# Reshaping an antibody against a bacterial cupin

A histidine, able both to hydrogen-bond and to offer a ring for packing, sits among the aromatic and acidic residues of one loop of a bacterial cupin 2 conserved barrel domain-containing protein. That protein was the target, and the binder was an antibody Fv. All structures and binding effects here are model predictions, and experiments might show otherwise.

Target sequence: MEDFKITRVYADQNGDSRFAEVSKPLRHAGDIGFLSEPEQVETISFRKVVPGYDYDFHTAPARQYIILLDGEIEIETSLGEKKQFKAGEILLMEDTTGKGHKTRNLLPQVRHSIFVTLKD

Starting antibody: VH: QVQLVQSGAEVKKPGASVKVSCKASGYDLTYIIINWVRQAPGQGLEWMGWIELEEGETNYAQKVQGRVTMTADTSTSTAYMDLRSLRSDDTAVYYCARESFNSDWPGSIGMKVWGQGTTVTVSS VL: DIVMTQTPLSLSVTPGQPASISCKSSQSLRNLWRVTKLYWYLQKPGQPPQLLIYEVSNRASGVPDRFSGSGSGTDFTLKISRVEAEDVGIYYCMQNLDGLATFGQGTKVEIK

A model of the two together, with the target as the first chain:
């Protein structure tokens, strides 16, 4: 059984943000491939991020997927752990409380991403 | 790293104008929003408006609409607040403050960086 | 304009005791992206204001965990679990829903 793996950011019981891995099981779906279980979503938003924004620690405003279309970013947790992410990668942001995380653009260009807010 | 330095104190007579400057430094300024907030002696904070430094877009509080003009000089990374037809109740400390934004969600973290304040005294 | 109403306007607290400040808005502060645009600022004597809490409940960098924010819709609360001498000052709530900010009247917190 193959899994689709996604990096997750969440808040622990002390309010510190942390990385974890989420696995979405992929089930055989006939001749055309494998599918995860469907998920209910509230909204989809498309974003352009310009360089020069002030990037301080912040929480996610809702549980959401972030799909990176281009560019590269670094996420820093409240405990100082850093991970880098590129175009095509997907993040699940679930640190809706606590100290939050910090996002830094690694390239000096405008980047594009999709936000998908999950239904609670 | 990010700093806002304001111009010095001003003493004005009723009917005059005052122009307060707010110089931003310590970063690349491709997209900056500066808020202006004033505080009369013994009174609370009153938001006056904001200006976006690159394109000069502004938004003013209704109470000061028509008397205030906010401008920017991108070559010096300086915002200006010009208040006209001064009255004694315009006596206040005037602050500039930079809006901080969430880099991966459309939202504002708020006014994290504040200038030192500029005292404007309007005496008859 | 969205009106922000704080209660009480003045609060005298014994050191080490809790404090609670209420802020009520004239309309909901929740935007289309489900973000509630409510902020708390502290102005210590002789200083510019400083950000304490953004978007209802998030502490800004460097803010002690004795400060907490809560609320939804139109009713919001700032709590200080144990007031310390350095917490003296005037606390303001602020909304920034549609790019037109308004402050509450302020709550002066003093030590008894």
């Amino acid at each position: 059984m193959e899994d689709f793996k996604i990096t997750r950011v969440y808040a622990d019981q002390n309010g510190d943000s942390r990385f974890a891995e989420v696995s979405k099981p992929l089930r055989h779906a006939g001749d055309i491939g494998f599918l995860s279980e469907p998920e209910q979503v509230e909204t989809i938003s498309f974003r352009k991020v310009v360089p020069g924004y002030d990037y301080d620690f912040h929480t996610a405003p809702a549980r959401q997927y972030i799909i990176l279309l281009d560019g590269e970013i670094e996420i820093e947790t409240s405990l100082g752990e850093k991970k880098q992410f590129k175009a095509g990668e997907i993040l699940l942001m679930e640190d809706t409380t606590g100290k939050g995380h910090k996002t830094r653009n690694l390239l000096p260009q405008v980047r594009h991403s999709i936000f998908v807010t999950l239904k609670d | 790293q990010v700093q806002l330095v304001q111009s010095g104190a001003e003493v004005k007579k009723p009917g005059a104008s005052v122009k307060v400057s707010c110089k931003a430094s310590g970063y690349d300024l491709t997209y900056i929003i500066i808020n202006w907030v004033r505080q009369a002696p013994g009174q609370g904070l009153e938001w006056m408006g904001w200006i976006e430094l690159e394109e000069g877009e502004t938004n003013y509080a209704q109470k000061v609409q028509g008397r205030v003009t906010m401008t920017a000089d991108t070559s010096t990374s300086t915002a200006y607040m010009d208040l006209r037809s001064l009255r004694s109740d315009d006596t206040a400390v005037y602050y500039c403050a930079r809006e901080s934004f969430n880099s991966d969600w459309p939202g504002s973290i708020g006014m994290k960086v504040w200038g030192q304040g500029t005292t404007v005294t309007v005496s008859s | 304009d969205i009106v922000m109403t704080q209660t009480p306007l003045s609060l005298s607290v014994t050191p080490g005791q809790p404090a609670s400040i209420s802020c009520k808005s004239s309309q909901s502060l929740r935007n289309l992206w489900r973000v509630t645009k409510l902020y708390w600022y502290l102005q210590k004597p002789g200083q510019p204001p400083q950000l304490l809490i953004y978007e209802v409940s998030n502490r800004a960098s460097g803010v002690p965990d004795r400060f907490s924010g809560s609320g939804s819709g139109t009713d919001f609360t700032l709590k200080i679990s144990r007031v310390e001498a350095e917490d003296v000052g005037i606390y303001y709530c602020m909304q920034n829903l549609d790019g037109l900010a308004t402050f509450g009247q302020g709550t002066k917190v003093e030590i008894k």

Residues are numbered sequentially along each chain, not by an antibody scheme. Each round modified the baseline, the best design up to that point. The starting antibody had no reliably predicted binding position.

## Round 1: heavy-chain S103W and light-chain R34K

If these replacements were made, predicted binding would probably be untouched. They added a large ring to CDR-H3 and exchanged one positive side chain for another in CDR-L1. Neither design docked convincingly, so there were no contacts to compare, and the baseline stayed.

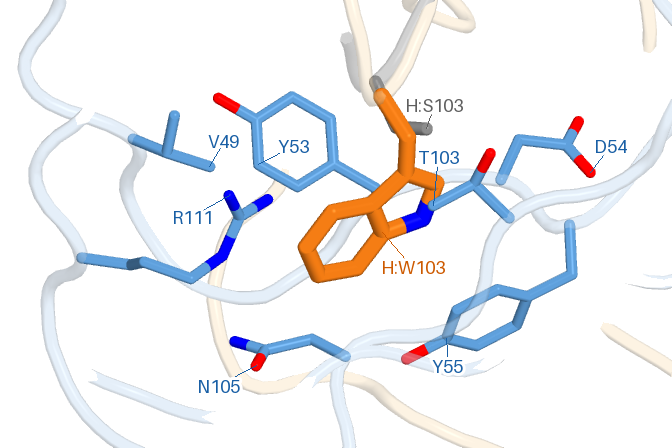
Heavy-chain S103W with target Y53, T103 and R111, showing the old side chain in gray, the new in orange and the target's residues in blue. The close-ups each come from a single predicted structure, whose polar contacts are dashed; the description keeps to bonds found in a majority of the models.

## Round 2: heavy-chain S100D and F101L

This CDR-H3 pair made essentially no difference to predicted binding. Adding a negative charge and trading an aromatic ring for an aliphatic side chain left the antibody's position just as uncertain. Neither was kept.

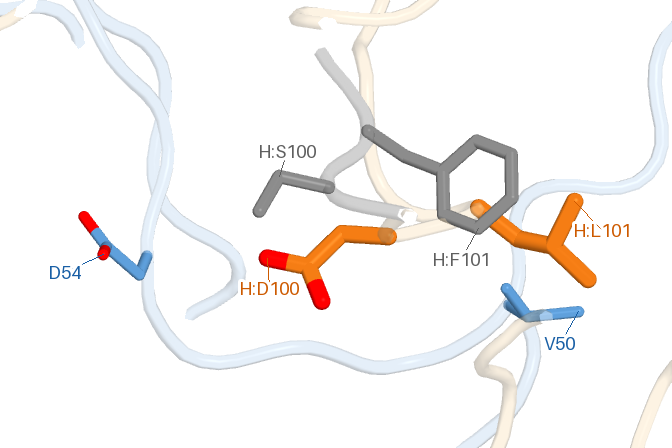
Heavy-chain S100D and F101L with target V50 and D54, the old binder laid onto the new pose.

## Round 3: heavy-chain N102Y and I109Y

Once these CDR-H3 replacements were made, the antibody was predicted to grip the target more tightly, and it became the baseline.

A definite interface emerged. Heavy-chain Y102 lay against target H58, the loop histidine, and hydrogen-bonded through its backbone to target R47. Heavy-chain Y109 packed against target D54 and D56 and hydrogen-bonded to H58 and the D56 backbone. Tyrosine's ring and hydroxyl plausibly suited this polar loop, though the two replacements shared the credit.

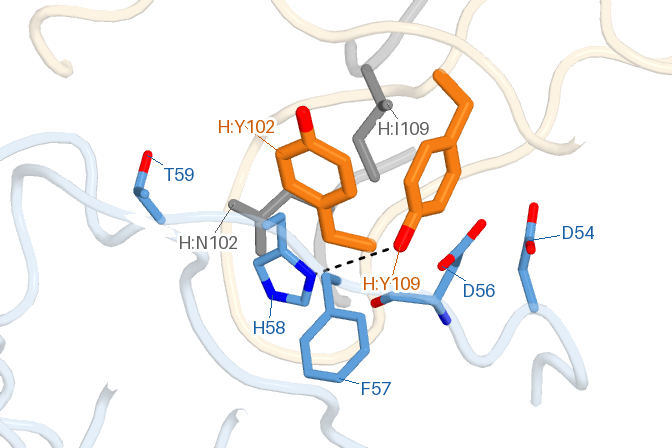
Heavy-chain N102Y and I109Y with target D54, D56 and H58.

## Round 4: heavy-chain D104N and light-chain S61N

According to the prediction, this variant bound far worse than the baseline, and it was discarded.

Heavy-chain D104 had hydrogen-bonded to target H58, H101 and T103, whereas light-chain S61, in CDR-L2, only grazed target D56. The variant had no dependable pose. Asparagine keeps aspartate's shape but loses its charge and turns an acceptor into a donor, making heavy-chain D104N the likelier cause.

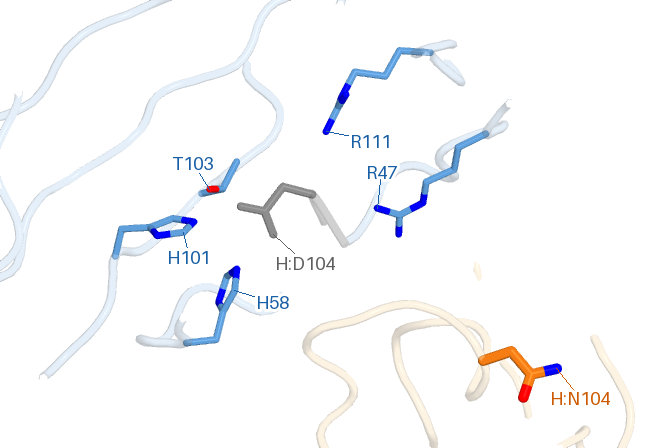
Heavy-chain D104N with target H58, H101 and T103, the variant laid onto the earlier design's pose.

## Round 5: heavy-chain Y102N and Y109D

Should these replacements be made, the prediction ran, recognition would continue essentially unaltered. The baseline stayed.

Heavy-chain N102 kept the backbone bond to target R47 but no longer packed on H58. Heavy-chain D109 lost the tyrosine's contacts and put negative charge near target D56, and hydrogen bonds disappeared elsewhere in CDR-H3. These losses did not explain the tie, which cautioned against treating either tyrosine as essential.

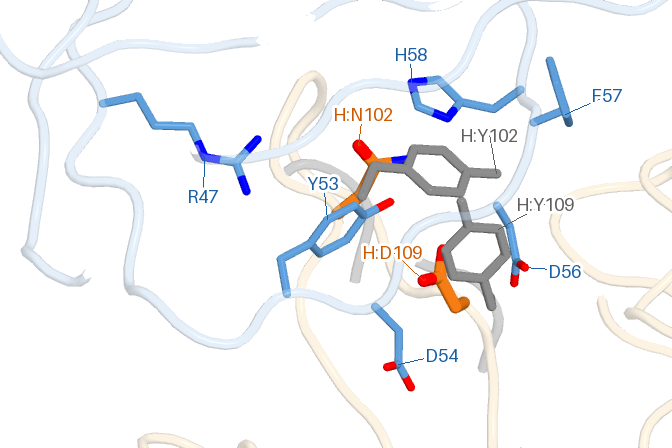
Heavy-chain Y102N and Y109D with target R47, D56 and H58.

## Round 6: heavy-chain Y102F and D104Y

If this pair were introduced, binding was expected to be severely compromised, so it was dropped.

The antibody could no longer be placed with confidence. Phenylalanine preserved the heavy-chain ring that had met target H58. Tyrosine at heavy-chain 104 was the more drastic change, and may have been too bulky for the aspartate's niche beside target H101 and T103.

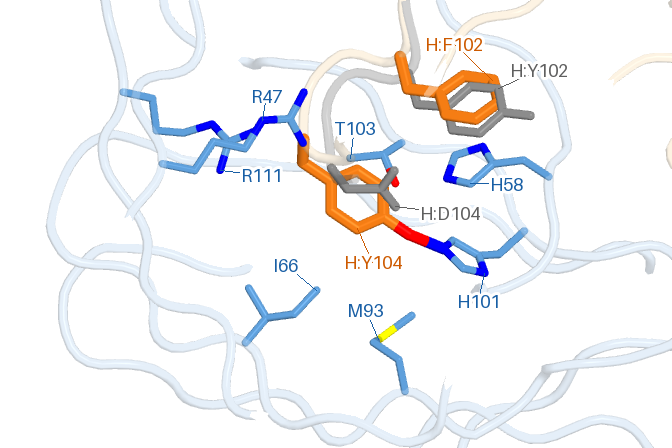
Heavy-chain Y102F and D104Y with target H58, H101 and T103.

## Round 7: heavy-chain T30I and S103R

These replacements were predicted to impair binding greatly and were not kept.

Heavy-chain T30, in CDR-H1, had only brushed target P51. Heavy-chain S103 had hydrogen-bonded to the target T103 backbone and, through its own backbone, to R111. No trustworthy pose remained, perhaps because the new arginine brought positive charge toward target R111.

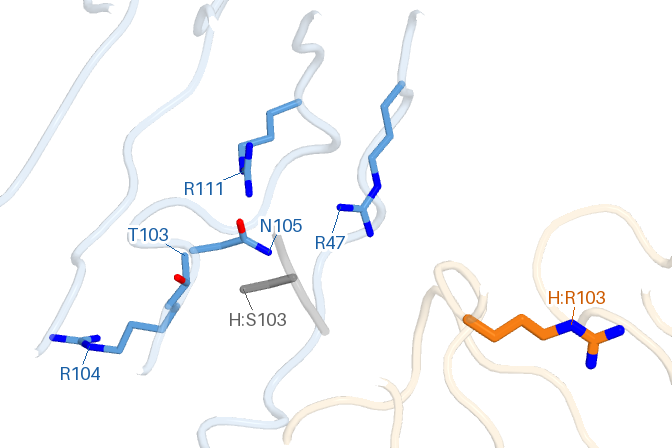
Heavy-chain S103R with target R47, T103 and R111, the variant laid onto the earlier design's pose.

## Round 8: heavy-chain S103T and W105D, light-chain S61T

Once these were made, the antibody was expected to hold the target more loosely, and the baseline stood.

Heavy-chain W105 had packed into a largely nonpolar pocket including target A60, P61, I66, M93 and F115. Burying an aspartate there would be costly, a more plausible reason for the now uncertain pose than the modest serine-to-threonine changes.

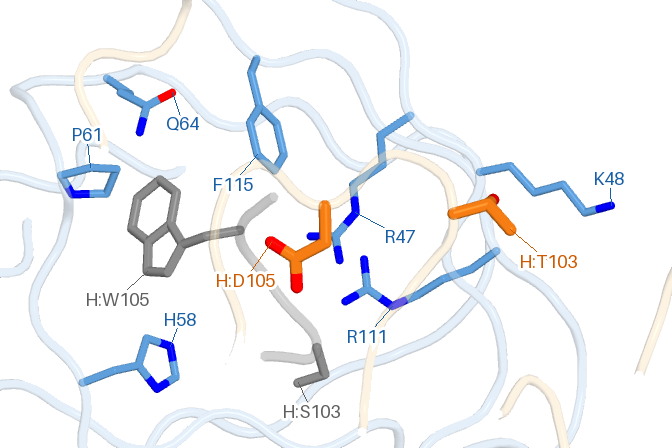
Heavy-chain S103T and W105D with target P61, Q64 and F115, the variant laid onto the earlier design's pose.

## Round 9: heavy-chain Y109S and light-chain Y54E

The prediction had this variant binding worse than the baseline, and it was set aside.

Heavy-chain Y109 had covered target D54 and D56, while light-chain Y54, a framework residue, had hydrogen-bonded to the target F57 backbone. The variant did not dock reliably. Since losing the heavy-chain tyrosine had been tolerated in round 5, suspicion fell on the light-chain glutamate approaching an acidic loop.

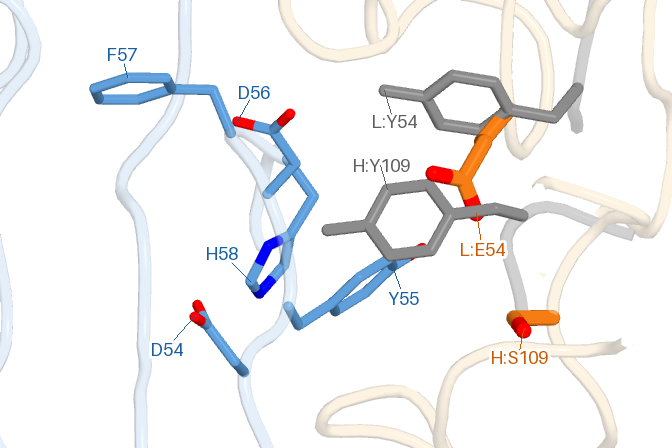
Heavy-chain Y109S and light-chain Y54E with target D54, D56 and F57.

## Round 10: heavy-chain Y31N, F101Y and D104H

Should all three be made, recognition was predicted to deteriorate. None was retained.

Heavy-chain Y31 had rested on target V50 and P51, and heavy-chain F101 had scarcely reached target D54. The pose again became uncertain. Histidine probably could not reproduce the hydrogen bonds of heavy-chain D104, although the lost CDR-H1 packing might also have mattered.

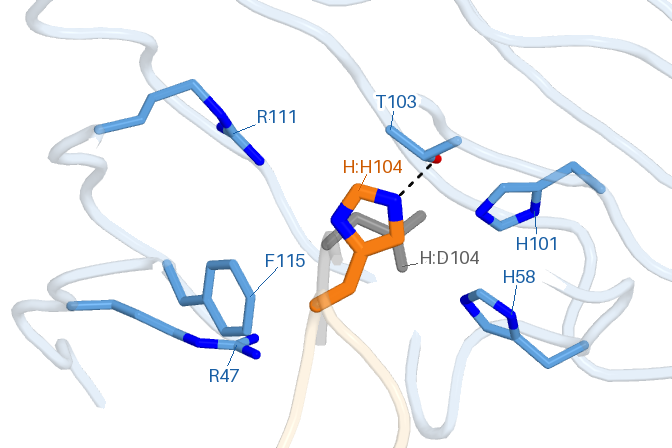
Heavy-chain D104H with target H58, H101 and T103.

## Round 11: heavy-chain S103Q and W105L

If these replacements were made, binding was predicted to be greatly improved. The variant became the baseline.

Heavy-chain Q103 gave up serine's bond to the target T103 backbone, but reached target G52 and N105, packing against and hydrogen-bonding to both. Heavy-chain L105 still met target A60, P61, Q64, I66 and M93, while releasing H58, H101 and F115. Light-chain S61 gained a backbone bond to target D56, and heavy-chain D104 and Y109 lost some contacts. Glutamine's reach, an easier fit for leucine, or both could have outweighed those losses.

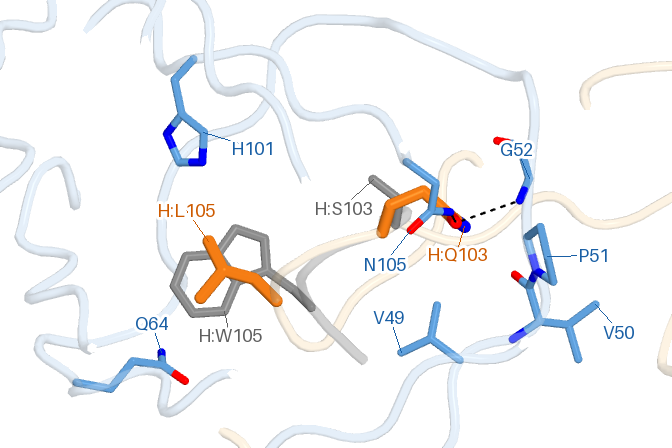
Heavy-chain S103Q and W105L with target G52, Q64 and N105.

## Round 12: heavy-chain Y31A and S100T, light-chain Y54H

Together these were predicted to improve binding, and they were carried forward.

Heavy-chain A31 gave up the tyrosine's packing on target V50 and V110, while heavy-chain T100 preserved serine's contacts with target D54. Light-chain H54 kept the bond to the target F57 backbone and added packing on H58. Light-chain N58 newly engaged target H58 and T59. Closer light-chain contact with this loop may have offset the loss of a salt bridge between heavy-chain R98 and target D54 and a hydrogen bond between light-chain W33 and target S45.

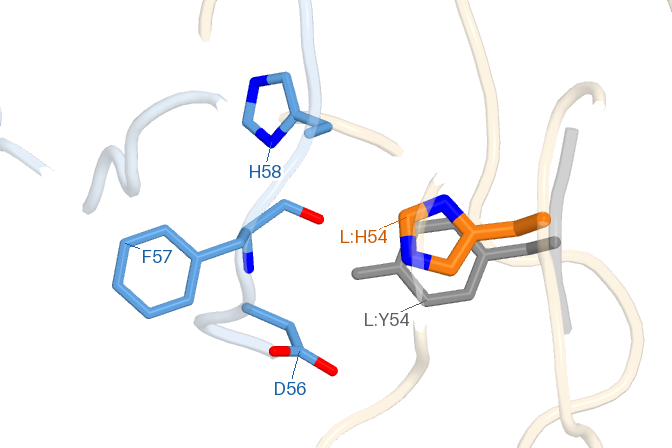
Light-chain Y54H with target D56, F57 and H58.

## Round 13: heavy-chain D104F and light-chain R34W

Once this pair was in place, the modelled grip was far looser than the baseline's, so it was rejected.

Phenylalanine's side chain could not make the hydrogen bonds of heavy-chain D104. Tryptophan could not replace the salt bridges from light-chain R34 to target E42 and D120. Either loss might explain why no credible pose remained.

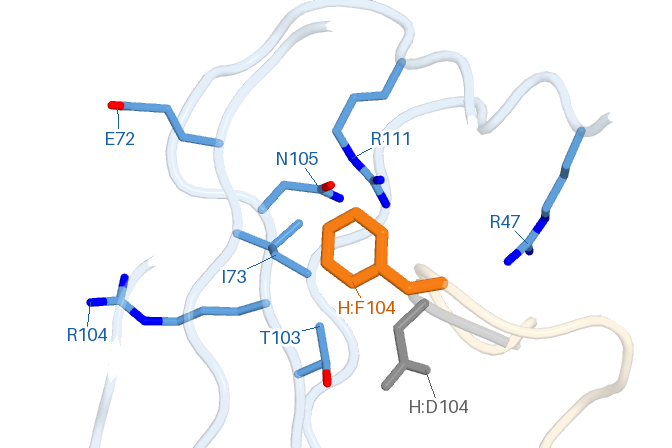
Heavy-chain D104F with target R47, T103 and R111, the variant laid onto the earlier design's pose.

## Round 14: heavy-chain Y102T and light-chain V35E

By the prediction, this variant bound worse, and the baseline was retained.

Heavy-chain T102 maintained the tyrosine's contacts with target R47 and H58. Light-chain V35, in CDR-L1, had packed on target P61, which the glutamate hardly touched. A charged group facing proline's nonpolar ring was the likelier liability, despite a restored salt bridge between heavy-chain R98 and target D54.

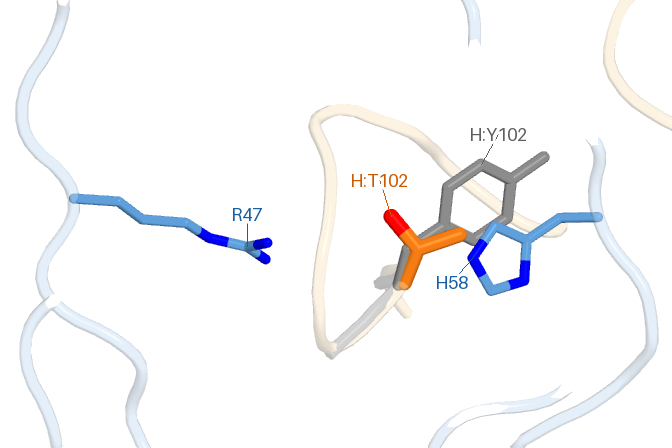
Heavy-chain Y102T with target R47 and H58.

## Round 15: heavy-chain Y102A and D104S

Should these be made, recognition was expected to deteriorate sharply, and neither was kept.

Heavy-chain A102 retained the backbone bond to target R47, and heavy-chain S104 still hydrogen-bonded to target H101 and T103. Both, however, let go of target H58, and heavy-chain T100 lost target D54. Added contacts from heavy-chain Q103 apparently could not compensate for the reduced contact with that loop.

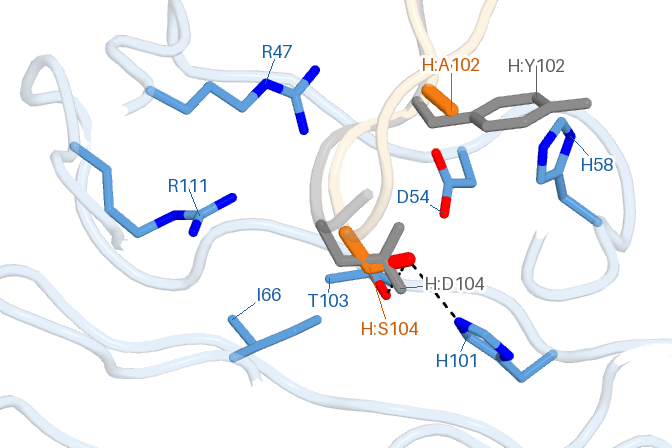
Heavy-chain Y102A and D104S with target D54, H58, H101 and T103.

## Round 16: heavy-chain T100S, Q103S and L105W

If these three reversions were made, predicted binding would be badly compromised, so the baseline held.

Heavy-chain S100 contacted target D54 just as threonine had. Heavy-chain S103 returned to the target T103 backbone, abandoning G52 and N105. Heavy-chain W105 regained target H58, H101 and F115 but lost Q64. The result agreed with round 11: broader contact from tryptophan did not guarantee better predicted binding, though its effect was never separated from that of the serine at heavy-chain 103.

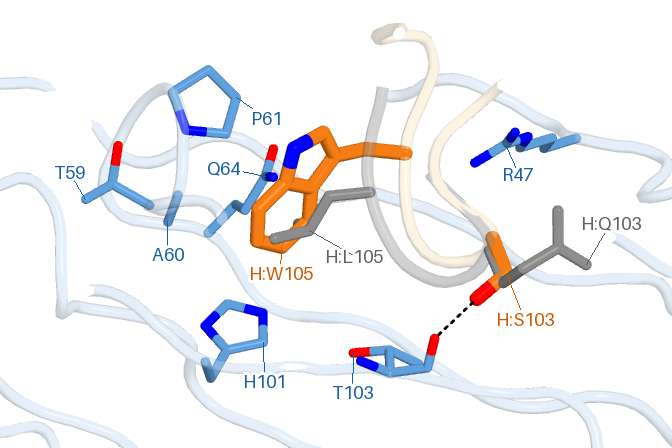
Heavy-chain Q103S and L105W with target P61, Q64, H101 and T103.

## The resulting design

The round 12 design was best overall, with a confidently modelled interface and far better predicted binding than the start. It carried heavy-chain Y31A, S100T, N102Y, S103Q, W105L and I109Y, plus light-chain Y54H.

Final antibody: VH: QVQLVQSGAEVKKPGASVKVSCKASGYDLTAIIINWVRQAPGQGLEWMGWIELEEGETNYAQKVQGRVTMTADTSTSTAYMDLRSLRSDDTAVYYCARETFYQDLPGSYGMKVWGQGTTVTVSS VL: DIVMTQTPLSLSVTPGQPASISCKSSQSLRNLWRVTKLYWYLQKPGQPPQLLIHEVSNRASGVPDRFSGSGSGTDFTLKISRVEAEDVGIYYCMQNLDGLATFGQGTKVEIK

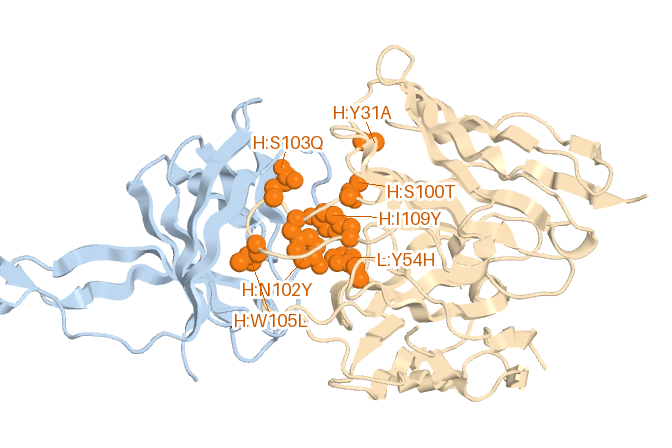
The final complex, with the target in pale blue, the binder in pale orange and side chains differing from the start as orange spheres.

## What this target wants

The predictions favored an interface centered on CDR-H3. Aspartate suited heavy-chain 104, hydrogen-bonding to target H58, H101 and T103. Every variant replacing it fared worse, although each carried other changes too. Beside it, the preferred pairing was a long, neutral polar glutamine at heavy-chain 103, reaching target G52 and N105, and a medium-sized hydrophobic leucine at heavy-chain 105, against target P61, I66 and M93.

Along the target's acidic loop, the best design placed a small hydroxyl side chain at heavy-chain 100 and tyrosines at heavy-chain 102 and 109, though the rings appeared less critical. It also used light-chain H54 and N58 around target H58, nonpolar light-chain V35 on target P61, and positive light-chain R34 between target E42 and D120.

With the caveat that replacements were always tested in groups, the predictions argued against replacing heavy-chain D104 or light-chain R34 with bulky aromatics, against arginine at heavy-chain 103, and against acidic side chains at heavy-chain 105 or light-chain 35 and 54.